Q: What is the starting design, and how does it sit on its target?

A: It is an antibody Fv against a bacterial hydrogenase formation chaperone of the HypC/HybG/HupF family. Both the structures and the binding changes are computed rather than measured.

Q: These are the sequences.

Target: MCLAVPGKLIEIFDEASLKMGRIDYNGTVTKACLEYVPEARVGQYALVHAGFAISILDEEEARHSLAAWQELKEKMEGL

Starting design: VH: QITLKESGPTLVKPTQTLTLTCTVSGFDMTILAVHWIRQPPGKALEWLGVIYDGVPPRYNAAFMSRLTITKDNSKNQVVLTMNNMDPVDTATYYCARDTGSTLAFAYWGQGTLVTVSS VL: DIQMTQSPSSLSASVGDRVTITCKASQDINDDLAWYQQKPGKAPKLLIYDATKRATGVPDRFSGSGYGTDFTFTISSLQPEDIATYFCQQGKQISGTFGQGTKLEIK

Which residues meet?

A: Numbering runs sequentially along each chain. Binder residues are marked heavy or light, and all others are the target's.

In CDR-H1, heavy I31 pairs backbones with I12, and heavy A33 bonds to E11. In CDR-H2, heavy Y52 lies against I10 and E11, heavy V55 meets K8, and heavy R58 forms a salt bridge with D24. In CDR-H3, heavy D98 pairs its charge with R22, while heavy S101 reaches F13, E15 and K31. In CDR-L3, light K92 and light I94 make backbone hydrogen bonds with V29 and G27, respectively.

Q: Trial 1 is light I94→T. Is that a stronger binder than the starting design, or a weaker one?

A: A far weaker one, by prediction. The isoleucine rests against D24, G27 and V29, whereas the threonine variant cannot be placed reliably on the target. Threonine is smaller and more polar, so it probably covers this patch poorly. The starting design remains the incumbent, meaning the best so far.

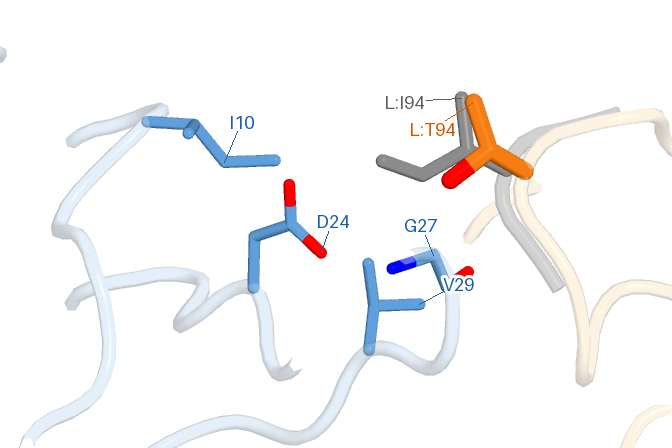
Light I94→T is laid onto the earlier pose near target I10, D24, G27 and V29, with the old side chain gray, the new one orange and target residues blue. In every panel, a dashed line is a polar contact in that particular model; the description keeps to bonds found in a majority of the models.

Q: Does heavy I31→L, in trial 2, tend to improve binding or spoil it?

A: It improves predicted binding, and the variant becomes the incumbent. Leucine keeps the same backbone bond and packing with I12, so the differences lie nearby. Heavy L32 now leans on E11 and the heavy G100 backbone bonds to R22, though heavy S101 loses its bond to K31. Moving the side chain's branch away from the backbone may let the loops settle better.

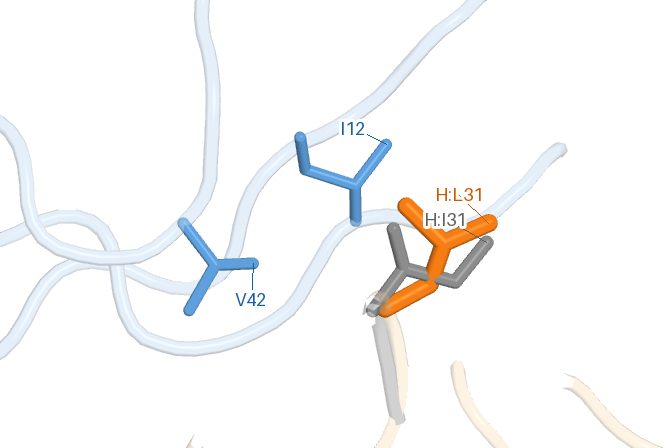
Heavy I31→L is shown beside target I12 and V42.

Q: How does trial 3, light Q93→R, fare against the incumbent?

A: About equally in the model, so it is not kept. Glutamine only grazes G27 and T28. The longer arginine lies against G27 and hydrogen-bonds to T28 and the N26 backbone. However, heavy G100 and heavy T102 lose their backbone bonds to R22, which may cancel the gain.

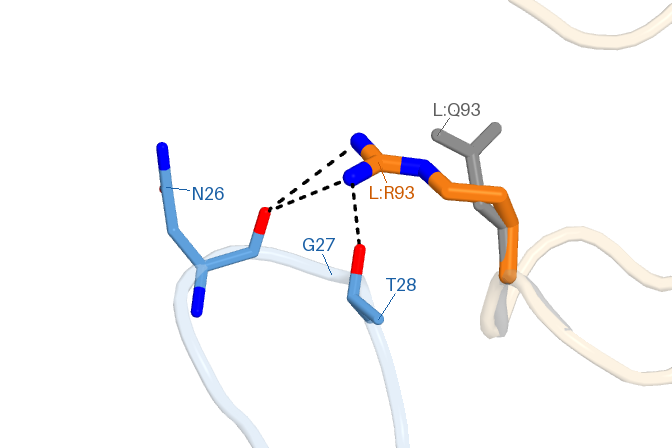
Light Q93→R is shown with target N26, G27 and T28.

Q: Trial 4 combines heavy T30→S, L31→I and D53→T. Is that harmful or helpful to the complex?

A: Harmful, the prediction says, and the incumbent stands. Heavy position 30 loses its faint contact with V42, and heavy position 53 brushes V42 but no longer G43. The restored isoleucine lacks the backbone bond to I12, and CDR-H1 loses packing on E11, despite some new contacts in other loops. A loosened CDR-H1 is a plausible cause, but no single mutation can be blamed.

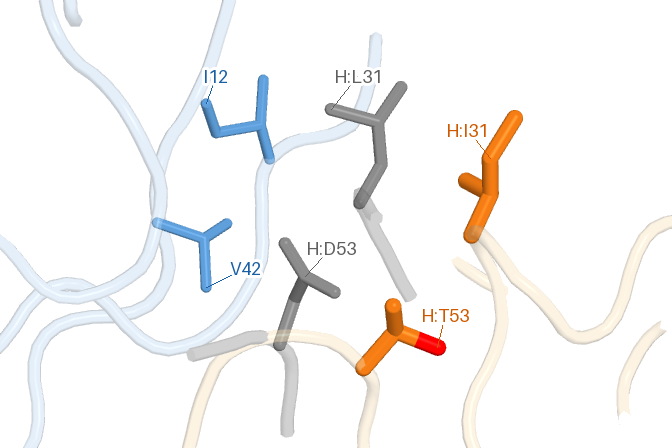
Heavy L31→I and D53→T are shown near target I12 and V42.

Q: Trial 5 is light I94→F. Would dropping it mean missing a better binder?

A: No, drop it; predicted binding falls sharply. Phenylalanine contacts I10 and V29 but gives up D24 and G27, including the backbone bond. The ring probably pushes the loop out of position. Together with the threonine result, this suggests a site that needs both the right size and a nonpolar surface.

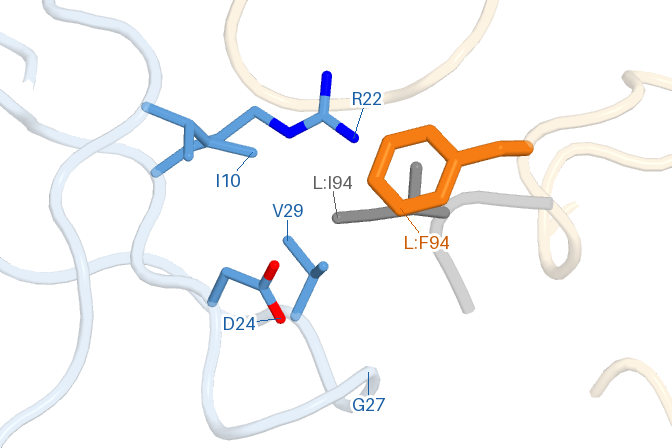
Light I94→F is shown among target I10, R22, D24, G27 and V29.

Q: A claim for trial 6: heavy S101→P binds better than the incumbent. Agree or disagree?

A: Agree, it is predicted to bind better, and it is carried forward. In the incumbent, serine packs only against F13. Proline spans F13 and E15, and its backbone bonds to R22 and K31, although heavy T102 loses its bond to R22. Proline's ring restricts the backbone and may hold CDR-H3 in a shape that suits these partners.

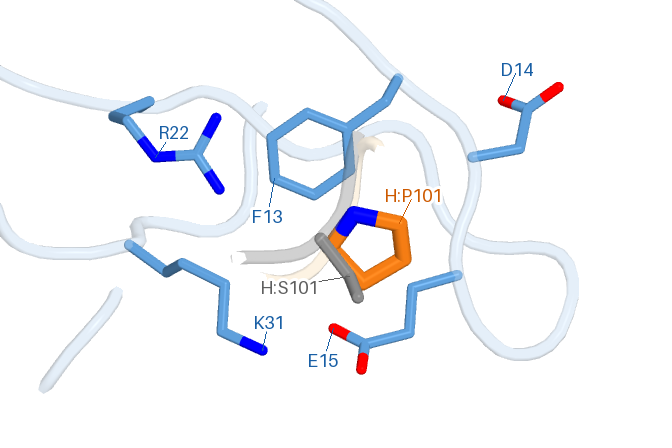
Heavy S101→P is shown with target F13, D14, E15, R22 and K31.

Q: Trial 7 brings heavy A33→G, heavy V55→I and light Q93→R. Is the variant stronger or weaker?

A: Stronger, as modelled, so all three enter the incumbent. Glycine keeps the backbone bond to E11 without alanine's packing, and heavy Y52 gains contact with E11. Isoleucine, one carbon larger than valine, adds I10 to its contacts with K8 and G43. Arginine again engages N26, G27 and T28. Fuller coverage around I10 may help, but the credit cannot be divided, and the arginine alone is neutral in trial 3.

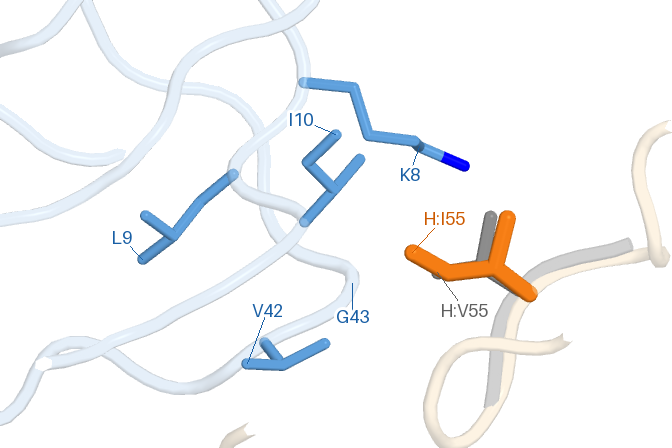
Heavy V55→I is shown against target K8, L9, I10, V42 and G43.

Q: In trial 8, does heavy I55→R improve binding or spoil it?

A: It spoils predicted binding badly and is discarded. Isoleucine fits against K8, I10 and G43, while the arginine variant has no dependable placement. A long, positive side chain probably suits neither the nonpolar I10 nor the positive K8.

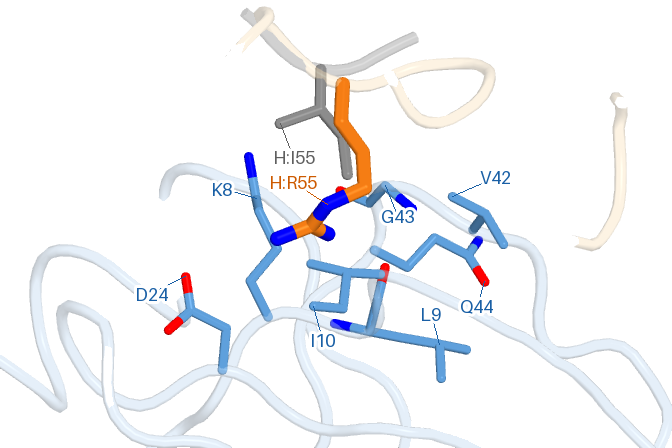
Heavy I55→R is laid onto the earlier pose near target K8, I10, V42 and G43.

Q: How does trial 9 fare, with heavy L32→F, T99→L and T102→S?

A: About equally in the prediction, so the incumbent stays. At heavy position 32, contact shifts from E11 to F13. Heavy position 99 has no lasting contact with either side chain, and heavy position 102 still just skims R22. Heavy P101 loses its bond to R22 without an evident net cost.

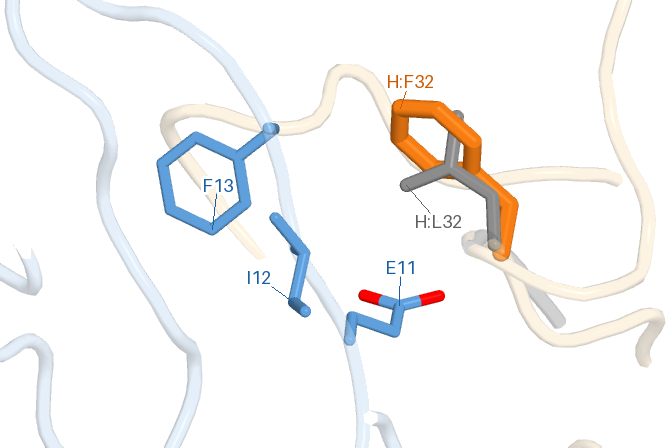
Heavy L32→F is shown beside target E11, I12 and F13.

Q: Trial 10 makes heavy D53→Q, D98→S and L103→A. Harmful or helpful?

A: Neither; it is computed as roughly neutral and is not kept. Glutamine settles against V42, and alanine loses leucine's slight touch on V29. Serine gives up the salt bridge to R22 but also removes a negative charge close to E11. Those effects may offset each other, though new contacts from heavy T102 to R22 and light R93 to T28 could also compensate.

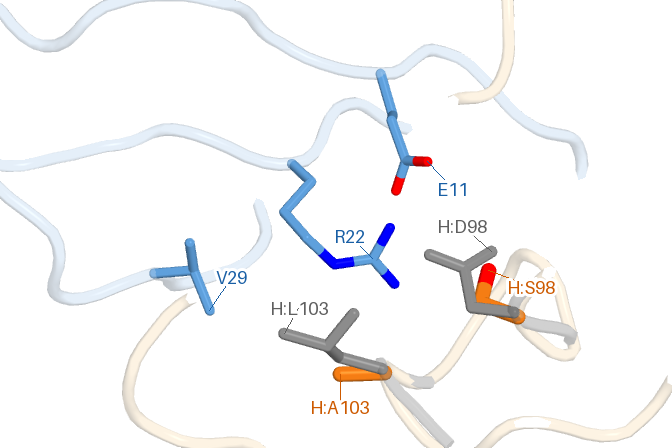
Heavy D98→S and L103→A are shown with target E11, R22 and V29.

Q: Trial 11 is heavy L32→F alone. Would I miss a better binder by leaving it out?

A: No, it is expected to bind about the same, and leucine stays. Packing against E11 is again exchanged for packing against the F13 ring, apparently an even trade. Light R93 also gains packing on T28, with no clear benefit.

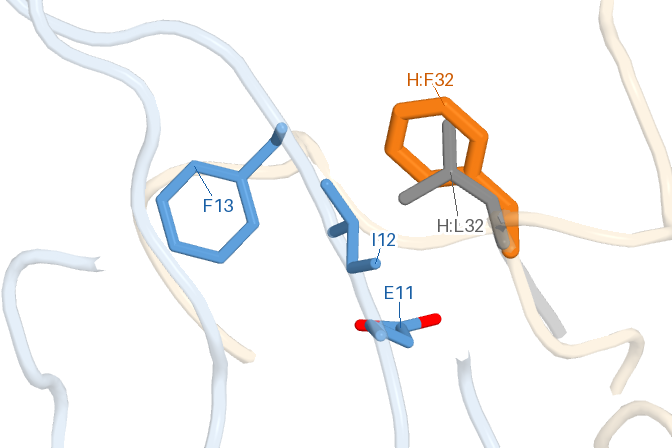
The single mutation heavy L32→F is shown with target E11, I12 and F13.

Q: The claim for trial 12 is that heavy D53→Q, G54→N and L103→A beat the incumbent. Agree or disagree?

A: Disagree; predicted binding is far worse, and the set is rejected. The original residues make little or no target contact, yet the variant cannot be positioned with confidence. The glutamine and alanine are tolerated in trial 10, so suspicion falls on heavy G54→N, though it is not isolated. Glycine may allow a turn that CDR-H2 needs.

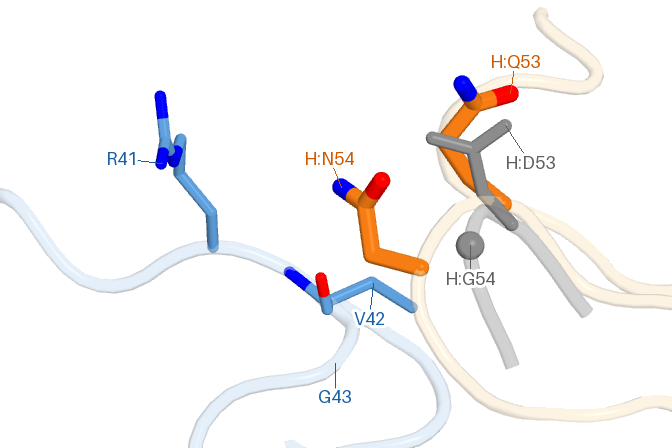
Heavy G54→N and D53→Q are laid onto the earlier pose near target R41, V42 and G43.

Q: Trial 13 takes heavy D53→Q by itself. Stronger or weaker?

A: Neither; modelled binding is equivalent, and the incumbent is unchanged. Aspartate brushes V42 and G43, while the longer, uncharged glutamine rests more fully on V42. That contact seems to add little, and this mutation alone does not account for trial 12.

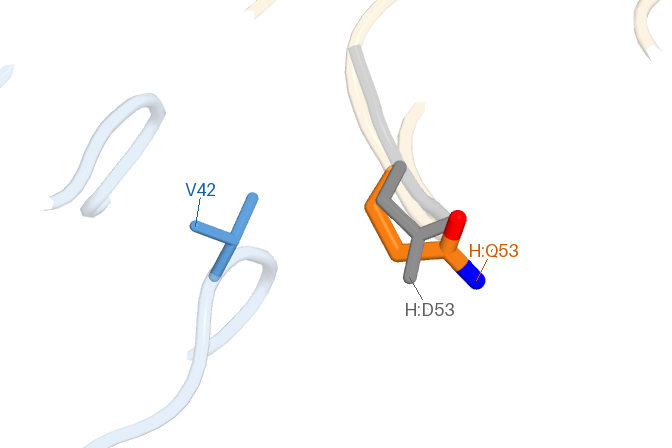
Heavy D53→Q is shown next to target V42.

Q: Does trial 14, heavy T102→S, tend to improve or spoil binding?

A: It seems to do neither in the model, so threonine remains. Both side chains only graze R22, which suggests that threonine's extra methyl group does little at the interface.

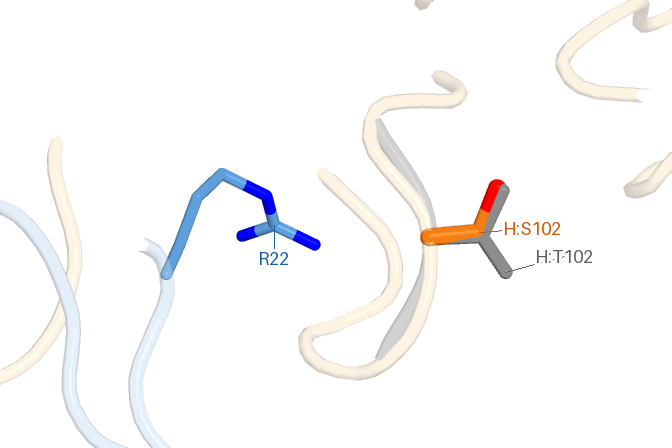
Heavy T102→S is shown next to target R22.

Q: How do heavy G33→P, Y52→L and L103→V fare in trial 15?

A: Far worse than the incumbent, by prediction, and none is kept. Beforehand, the glycine backbone bonds to E11, the tyrosine covers I10 and E11, and heavy L103 lightly touches R22 and V29. Afterwards there is no trustworthy arrangement to inspect. Proline has no backbone NH to donate, and leucine lacks tyrosine's broad ring, so either could undo the hold on E11. The three effects cannot be separated.

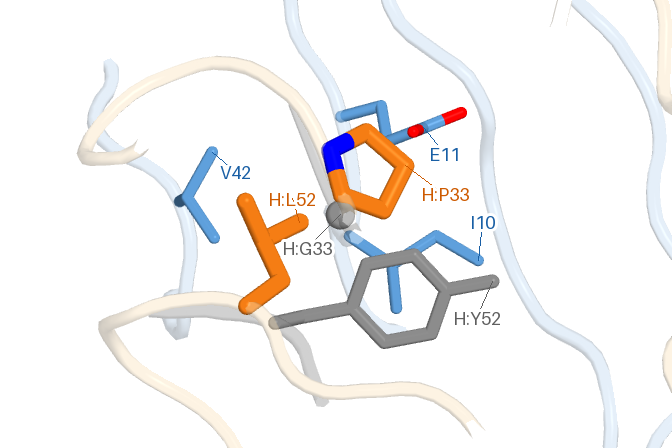
Heavy Y52→L and G33→P are laid onto the earlier pose near target I10, E11 and V42.

Q: Is light R93→K, in trial 16, harmful or helpful?

A: Neither; it is predicted to be roughly neutral, and arginine stays. Lysine keeps the charge but loses the hydrogen bonds to N26 and T28, merely skimming G27 and T28. As in trial 3, those bonds appear to bring little net gain.

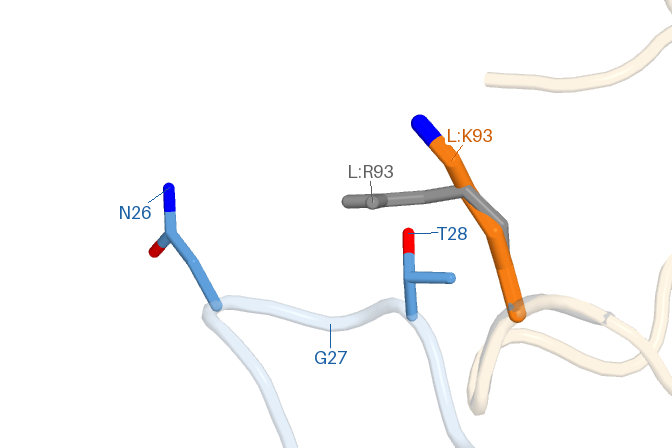
Light R93→K is shown with target N26, G27 and T28.

Q: Which design is best overall?

A: The one from trial 7, carrying heavy I31→L, A33→G, V55→I and S101→P with light Q93→R. It is predicted to bind far better than the start, and its interface is modelled with confidence.

Final design: VH: QITLKESGPTLVKPTQTLTLTCTVSGFDMTLLGVHWIRQPPGKALEWLGVIYDGIPPRYNAAFMSRLTITKDNSKNQVVLTMNNMDPVDTATYYCARDTGPTLAFAYWGQGTLVTVSS VL: DIQMTQSPSSLSASVGDRVTITCKASQDINDDLAWYQQKPGKAPKLLIYDATKRATGVPDRFSGSGYGTDFTFTISSLQPEDIATYFCQQGKRISGTFGQGTKLEIK

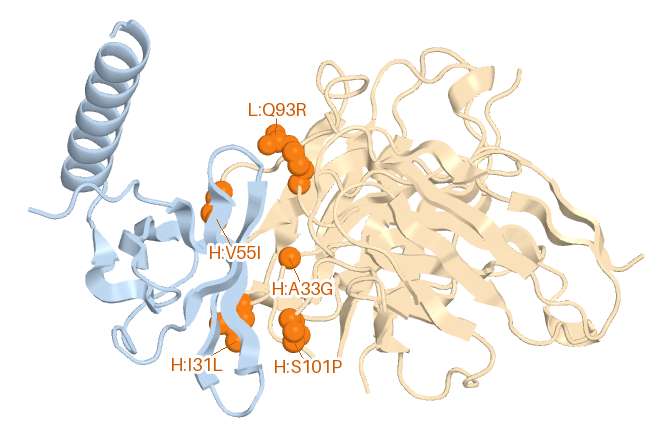
The final complex has the target in pale blue and the binder in pale orange, with side chains that differ from the start as orange spheres.

Q: What does this target want from a binder?

A: The predictions favor backbone hydrogen bonds supported by closely fitting nonpolar side chains. The clearest preferences are leucine at heavy 31 against I12, proline at heavy 101 against F13 and E15, and isoleucine at light 94 against G27 and V29. Around K8, I10 and E11, the favored combination has glycine at heavy 33, tyrosine at heavy 52 and isoleucine at heavy 55. Heavy R58 and heavy D98 supply salt bridges, though the latter can be lost alongside other changes. Heavy 32, 53 and 102 and light 93 allow some variation.

The predictions argue against a small polar residue or a bulky ring at light 94, and against arginine at heavy 55. Less certainly, because the evidence comes from combined mutations, they also discourage replacing heavy G54 or heavy Y52, or putting proline at heavy 33.